# Editing a nanobody against ribonuclease P protein component 1

The target is ribonuclease P protein component 1 from Thermoplasmata, possibly a single domain of it. Its binding site is a face of β-strands bordered by loops and a helix.

Target sequence: MKAGDFRRRELIGLEVEIVQATCASYLEIRGKVVDETRNTFVIEHEGAEKVVPKECCEFLFREGSHAFKVSGKDIKFRPEDRIKKVR

Starting nanobody: QVQLQESGGGLVQAGGSLRLSCAASGGKSVFSAMAWFRQAPGKAREFAAGINKSGSNIDYEDSVKGRFTISRDNAKNTMYLQMNSLKPEDTAVYYCAATYFTGVLLRDLLNLAAYWGKGTQVTVSS

This is the structural model for those sequences.
């Protein structure tokens, strides 16, 4: 995936981990993205859903044998809204 | 904030041994997979050895198999590389890498690992 393309795609279903966060408790959350709102991800972590704010976190998403890092500030809107805002 | 720190590198005569360590700090969870990569001057970084959380899955690059032994101590959050019968061609900077992603091929940590150490120099003189 080319740099910048992550802003135009749906992230639901990808494996994710939080690699930086202003609150250390978010750094332990990892798993599968099950939902996305304007300002949050819902991540299935160890059988429970965790709501994680985007703005204060840096995320690592897995796609197959590759991973890509995204600052939550860059994906603050849902995919459809991000496409409109980027334009 | 998770950090990896390598130690144990140095100068050694061919045929000698070194033990590398990679200590993780700042995280509360045990990594799902860890690996050693090495990079000789002017070459690409290449896989040397990898190990999963339990130690049930271990992989080695062919040129080090039988000479290097990877292990980990999850209580200390530390990975080790015992390097025996060292050759001049083992000269490189050795990096540790780690991921929390599950079900990964150990060699894929080159592309999947979020956490890397700064490297430790190993120099093997003839």
């Amino acid at each position: 995936m080319k740099a910048g393309d992550f802003r135009r795609r749906e992230l639901i279903g990808l494996e994710v981990e939080i690699v930086q966060a202003t609150c250390a408790s978010y750094l332990e959350i990892r798993g599968k993205v099950v939902d996305e709102t304007r300002n949050t991800f819902v991540i299935e972590h160890e059988g429970a859903e965790k709501v994680v704010p985007k703005e204060c976190c840096e995320f690592l998403f897995r796609e197959g044998s590759h991973a890509f890092k995204v600052s939550g500030k860059d994906i603050k809107f849902r995919p459809e809204d991000r496409i409109k805002k980027v334009r | 904030q998770v950090q990896l720190q390598e130690s144990g590198g140095g100068l050694v005569q061919a045929g000698g041994s070194l033990r590398l360590s990679c200590a993780a700090s700042g995280g509360k969870s045990v990594f799902s997979a860890m690996a050693w990569f090495r990079q000789a001057p002017g070459k690409a970084r290449e896989f040397a050895a990898g190990i999963n959380k339990s130690g049930s899955n271990i992989d080695y690059e062919d040129s080090v198999k039988g000479r290097f032994t990877i292990s980990r101590d999850n209580a200390k959050n530390t990975m080790y590389l015992q390097m025996n019968s060292l050759k001049p061609e083992d000269t490189a900077v050795y990096y540790c890498a780690a991921t929390y992603f599950t079900g990964v091929l150990l060699r894929d940590l080159l592309n999947l690992a979020a956490y890397w150490g700064k490297g430790t120099q190993v120099t093997v003189s003839s």

Every structure and outcome here is a computed estimate, and none has been measured. Numbering runs sequentially along each chain, without an antibody scheme.

The site's strands include target Glu15 to Val19, Leu60 to Arg62, His66 and Ala67, with Glu28, Arg30 and Ser65 nearby. The nanobody reaches them mainly through its CDR3 loop (edited positions 99 to 115), helped by CDR1 (edited positions 27 to 30). Each edit changes the nanobody, and each trial is compared with the parent sequence, the best design so far.

## Trial 1: Tyr100Asn + Asp108Ile + Tyr115Leu

What follows from replacing two tyrosines and an aspartate in CDR3?

Result: Predicted affinity falls sharply, and the model cannot place the variant reliably. In the parent, Tyr100 lies against target Glu17 and Arg30, Tyr115 hydrogen-bonds to Glu17, and Asp108 grazes target Ser65. Losing both rings around Glu17 may be the cost.

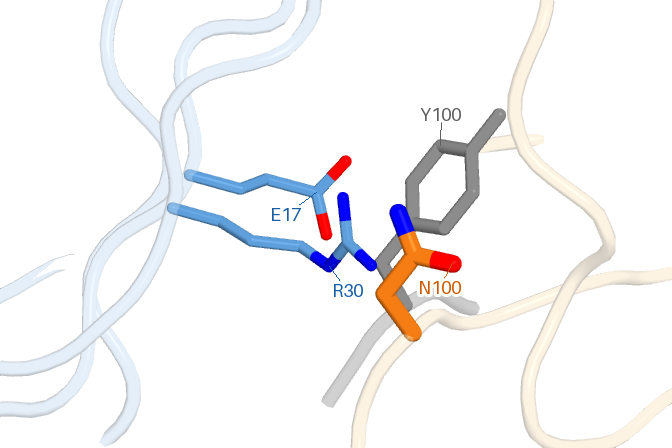
Tyr100Asn overlaid on the parent's pose near target Glu17 and Arg30, with the old side chain gray, the new one orange and target residues blue. The close-ups each come from a single predicted structure, whose polar contacts are dashed; the text follows the consensus of the predictions, so the two can differ.

## Trial 2: Lys28Asn + Ser29Leu + Val104Thr

How do two CDR1 edits fare alongside one in CDR3?

Result: The predicted loss is large, with no dependable binding position. The parent's Lys28 rests on target Glu28, its Ser29 hydrogen-bonds to target Arg30, and its Val104 only brushes target Arg62. Leucine's side chain cannot make serine's bond, which is one possible cause.

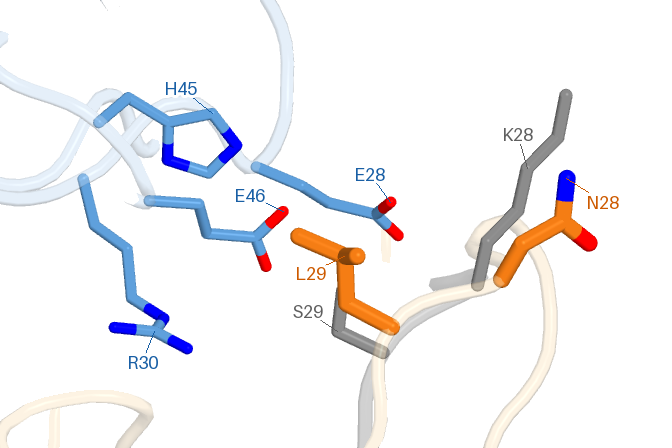
Ser29Leu and Lys28Asn near target Glu28, Arg30, His45 and Glu46.

## Trial 3: Thr102Arg + Asn111Tyr

What do larger side chains do at these CDR3 positions?

Result: The calculation strongly disfavors them and leaves the docking uncertain. The parent's Thr102 backbone bonds to target Glu15 and Arg62, while Asn111 leans on target His66. Arginine could pair with Glu15, but might also crowd or repel Arg62.

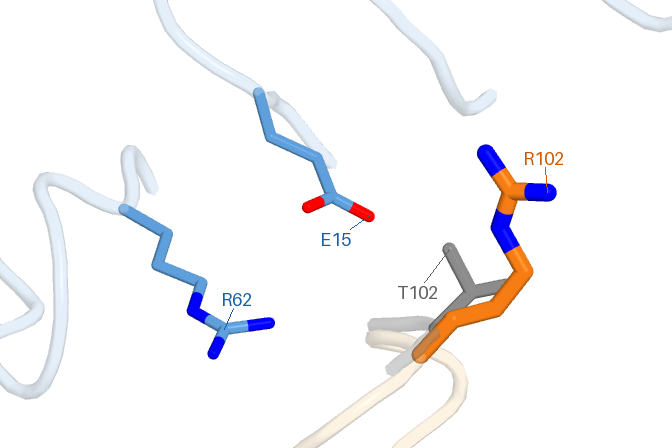
Thr102Arg near target Glu15 and Arg62.

## Trial 4: Ser29Asp + Asp108Lys + Asn111Thr

What happens when charges change in both loops?

Result: This is expected to be a weaker binder, and its placement is unresolved. The edits alter the serine bonded to target Arg30 and the residues beside target Ser65 and His66. Aspartate seems a natural partner for Arg30, but nothing shows that they pair.

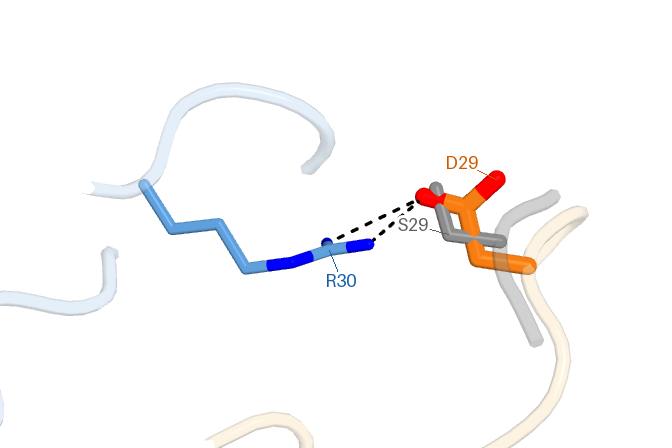
Ser29Asp near target Arg30.

## Trial 5: Lys28Tyr + Leu112Ile + Ala114Leu

How do an aromatic ring and two branched side chains compare with the parent?

Result: The variant is far inferior by the score and has no trustworthy pose. Lys28 gives up its positive charge beside target Glu28, and Ala114, which skims target Glu17, Val19 and Leu60, grows larger. The parent's Leu112 nestles against target Arg62, Ser65, His66 and Ala67, where isoleucine's earlier branching may fit poorly.

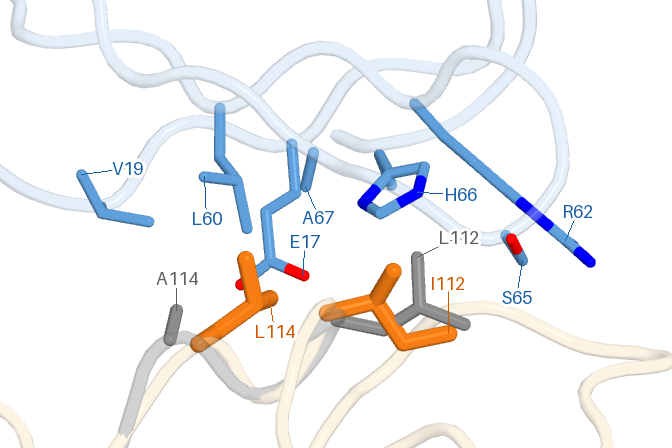
Leu112Ile and Ala114Leu overlaid on the parent's pose near target Glu17, Val19, Leu60, Arg62 and Ser65 to Ala67.

## Trial 6: Tyr100Trp + Gly103Asn + Tyr115His

What comes of exchanging two rings and giving a glycine a side chain?

Result: Predicted affinity rises, and all three edits enter the parent sequence. Trp100 keeps tyrosine's contacts with target Glu17 and Arg30, reaches target Glu28 and adds a backbone hydrogen bond to Glu17. Asn103 makes a backbone bond to target Arg62, which glycine only grazed. Nanobody Lys28 and Ser29 also gain bonds to Glu28, whereas His115 loses tyrosine's bond to Glu17. The broader indole ring may help seat the loop, though no edit is tested alone.

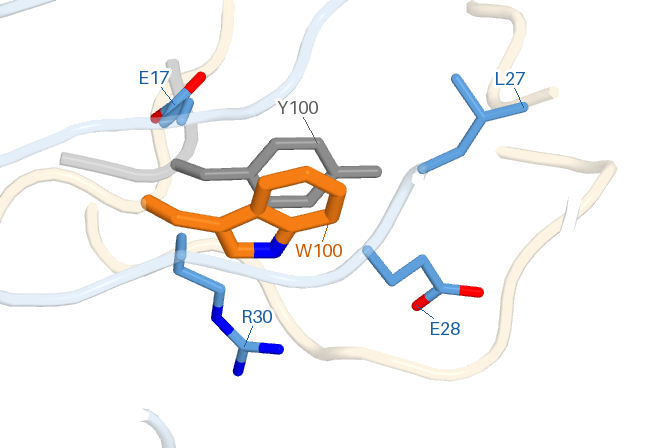
Tyr100Trp near target Glu17, Leu27, Glu28 and Arg30.

## Trial 7: Gly27Lys + Phe101Arg

What is the effect of a new positive charge in each loop?

Result: A large predicted loss follows, with no settled pose. The parent's Gly27 hardly meets target Glu28, but Phe101 covers target Glu15, Val16, Glu17, Leu60 and Arg62. Despite the nearby glutamates, arginine probably replaces that flat, nonpolar ring poorly.

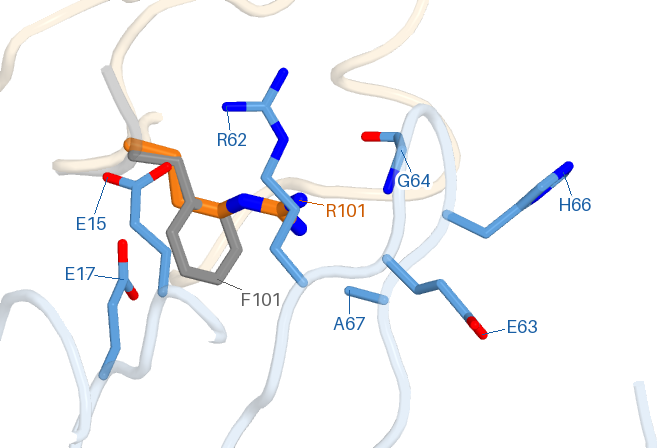
Phe101Arg overlaid on the parent's pose near target Glu15, Glu17, Arg62 and neighboring residues.

## Trial 8: Thr99Ala + Asn111Lys + Ala114Thr

What happens when CDR3 loses one threonine and gains another, plus a lysine?

Result: The variant is expected to bind much more weakly, in an uncertain position. Alanine lacks the hydroxyl with which Thr99 can bond to target Glu17. The other edits put a charge where Asn111 meets target His66 and a polar group beside nonpolar target Val19. Any of these could contribute.

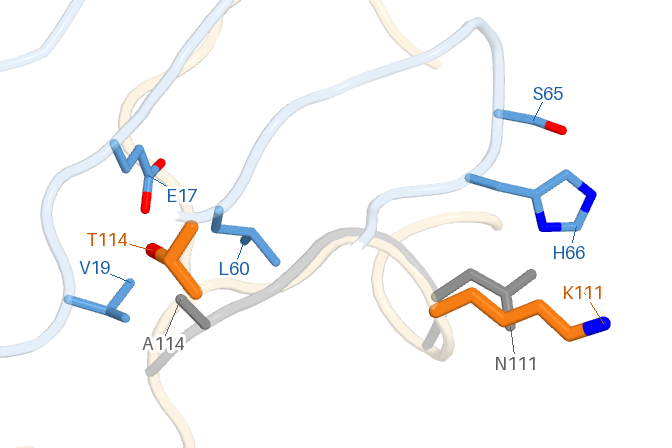
Ala114Thr and Asn111Lys overlaid on the parent's pose near target Glu17, Val19, Leu60, Ser65 and His66.

## Trial 9: Gly27Ala + Lys28Thr + Ala114Leu

How does leucine at 114 fare with different CDR1 partners?

Result: The calculation favors this trio, which becomes the parent sequence. Alanine at 114 touched target Val19, while leucine spans Glu17, Val19 and Leu60, plausibly covering more nonpolar surface. Nanobody His115 gains a hydrogen bond to Glu17, and Thr102 settles against target Glu15. Meanwhile, CDR1 and Trp100 let go of target Glu28, suggesting that those contacts are dispensable.

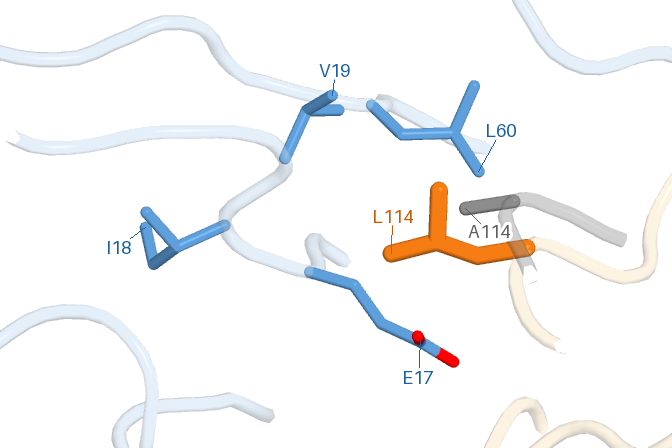
Ala114Leu near target Glu17, Ile18, Val19 and Leu60.

## Trial 10: Ser54Thr + Trp100Tyr + Asn111Thr

What follows when tyrosine returns to 100 alongside two new threonines?

Result: Predicted affinity falls steeply, and no reliable pose emerges. The parent's Ser54, in CDR2, has no lasting target contact, and Asn111 only skims target Ser65 and Ala67. That makes the loss of tryptophan over target Glu17 and Arg30 the likeliest cause.

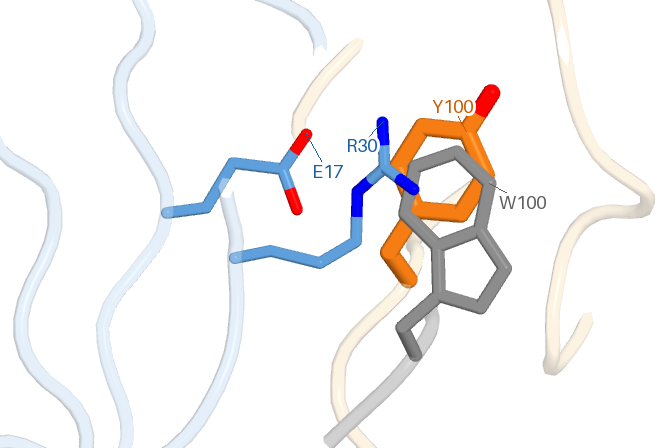
Trp100Tyr near target Glu17 and Arg30.

## Trial 11: Leu110Asp + Leu114Ala

What does replacing two CDR3 leucines do?

Result: Predicted affinity is essentially unchanged, and the parent stays. Position 110 has no stable target contact either way. Ala114 keeps target Glu17 but loses Val19 and Leu60, and three other CDR3 contacts slip. Nanobody Gln1 picks up target Gln20 and Ala21, and Ala27 meets target Glu28, perhaps compensating. Leu114 thus appears nonessential.

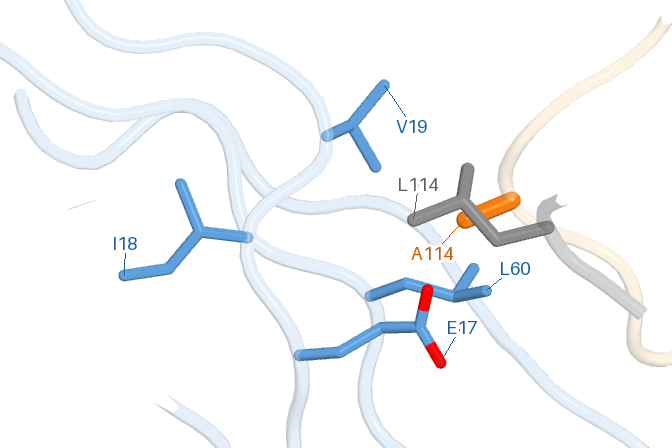
Leu114Ala near target Glu17, Ile18, Val19 and Leu60.

## Trial 12: Trp100Tyr + Leu114Ala + His115Tyr

How do three starting residues perform in the present parent?

Result: They are far inferior by the score. Tyr100 contacts target Glu17, Glu28 and Arg30 but lacks tryptophan's backbone bond to Glu17. Ala114 scarcely reaches the strands, while Tyr115 still bonds to Glu17. Nanobody Thr99 and Phe101 lose contacts with Glu17, and Thr102 loses one with target Glu15. New contacts with target Glu28, His66 and Ala67 apparently cannot offset this looser central grip.

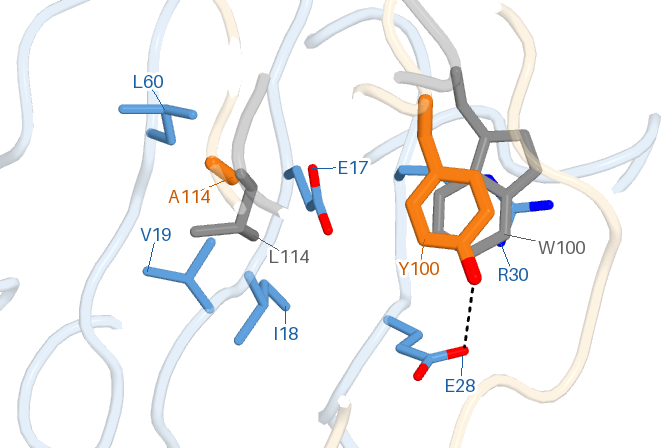
Trp100Tyr and Leu114Ala near target Glu17, Val19, Glu28, Arg30 and Leu60.

## Trial 13: Val104Arg + Leu112Ile

What comes of pairing a new arginine with leucine's isomer?

Result: The pair is heavily disfavored by the calculation, and its docking is unclear. Arginine replaces a valine at the edge of target Arg62, risking repulsion. Isoleucine again reshapes the side chain that rests on target Ser65, His66 and Ala67. Both of its trials show predicted losses, but neither isolates it.

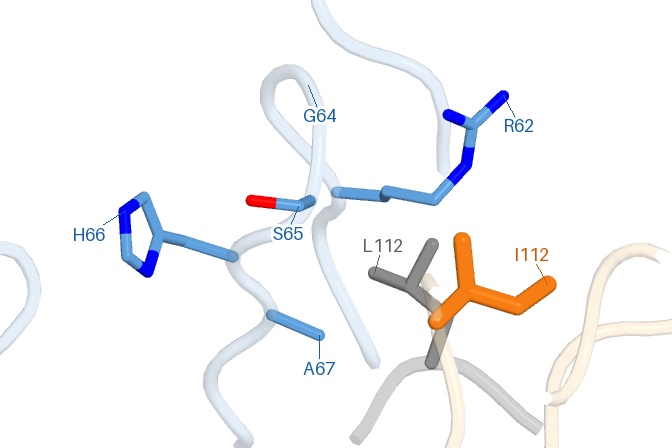
Leu112Ile near target Arg62 and Gly64 to Ala67.

## Trial 14: Thr99Ile + Phe101His + His115Asp

What happens when three neighbors of target Glu17 change together?

Result: A much weaker binder is expected, with no convincing placement. The parent's Thr99 and His115 both hydrogen-bond to Glu17. Isoleucine has no side-chain donor, and aspartate would likely repel the glutamate. Histidine also offers a smaller, more polar ring than Phe101 to target Val16 and Leu60.

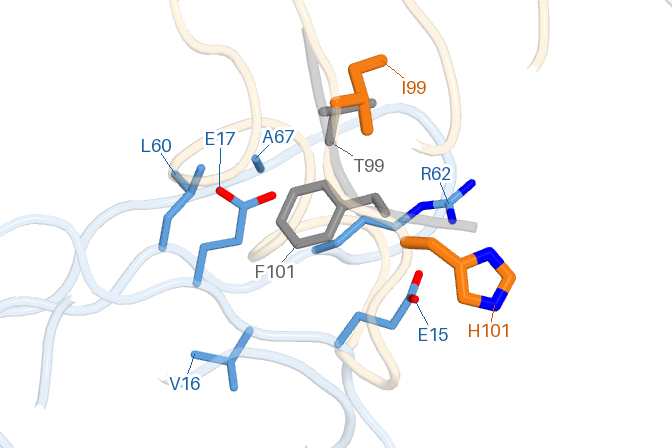
Phe101His and Thr99Ile overlaid on the parent's pose near target Glu15, Val16, Glu17, Leu60 and Arg62.

## Trial 15: Val104Lys + Leu114Met

How do two long, flexible side chains fare?

Result: The predicted loss is large, and the pose is again doubtful. Methionine replaces leucine over target Glu17, Val19 and Leu60. Lysine, like arginine earlier, brings positive charge near target Arg62. Since 114 tolerates both alanine and leucine, lysine is the more plausible cause.

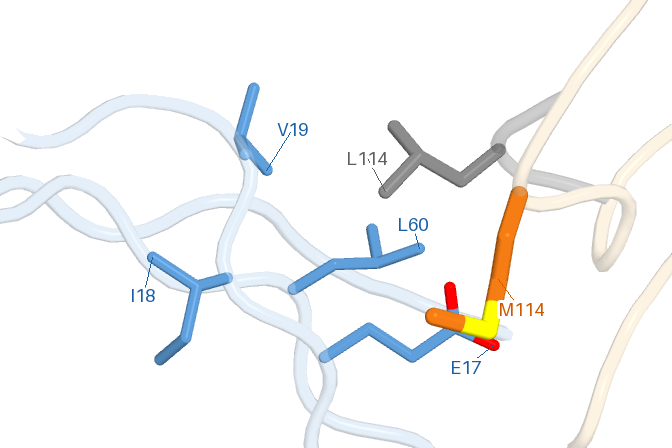
Leu114Met overlaid on the parent's pose near target Glu17, Ile18, Val19 and Leu60.

## Trial 16: Val30Pro + Leu105Thr

What is the effect of editing two residues that have no steady target contact?

Result: There is a predicted gain, and both edits are kept. Neither new residue engages the target, and nanobody Asp108 loses its contact with target Ser65, so contacts do not explain the outcome. Proline might stiffen CDR1, and threonine might reduce exposed nonpolar surface.

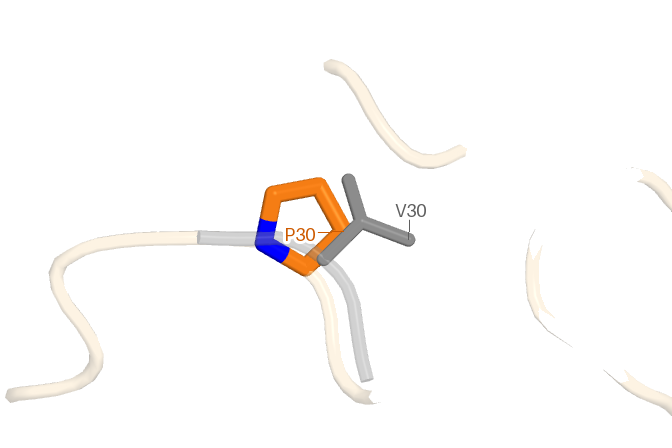
Val30Pro, with no target residue close enough to be drawn.

## The resulting design

The best design comes from trial 16 and carries Gly27Ala + Lys28Thr + Val30Pro + Tyr100Trp + Gly103Asn + Leu105Thr + Ala114Leu + Tyr115His. It is far superior to the start by the score, and its interface is modelled with confidence.

Final nanobody: QVQLQESGGGLVQAGGSLRLSCAASGATSPFSAMAWFRQAPGKAREFAAGINKSGSNIDYEDSVKGRFTISRDNAKNTMYLQMNSLKPEDTAVYYCAATWFTNVTLRDLLNLALHWGKGTQVTVSS

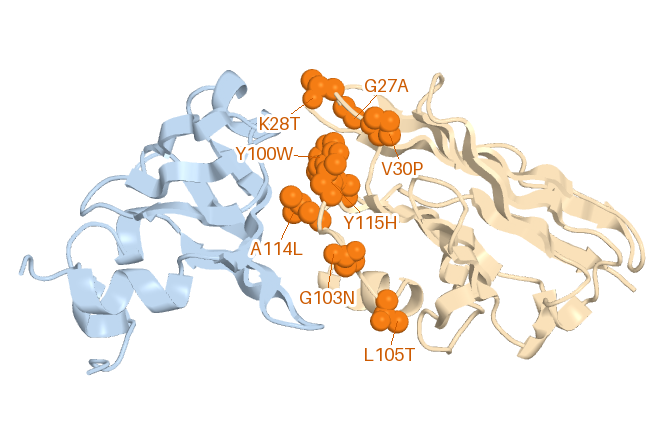
The whole final complex, with the target pale blue, the nanobody pale orange and side chains that differ from the start as orange spheres.

## What this target wants from a binder

The predictions favor a CDR3 gathered around target Glu17, with hydrogen bonds from Thr99, His115 and the backbone of Trp100. They favor a broad ring at 100, against Glu17 and Arg30, and a nonpolar ring at 101, across Val16, Leu60 and their charged neighbors. Compact Thr102 bonds to target Glu15 and Arg62.

Leucine suits 112, against target Ser65 to Ala67, and also 114, over target Val19 and Leu60, although alanine can serve there. In CDR1, small hydroxyl side chains at 28 and 29 bond to target Arg30, with Ser29 also reaching target Glu46.

The predictions disfavor variants with positive charge at 101, 102 or 104 near target Arg62, isoleucine at 112, a smaller residue in place of Trp100, or no hydroxyl at 99. Because every trial combines edits, these preferences remain inferences.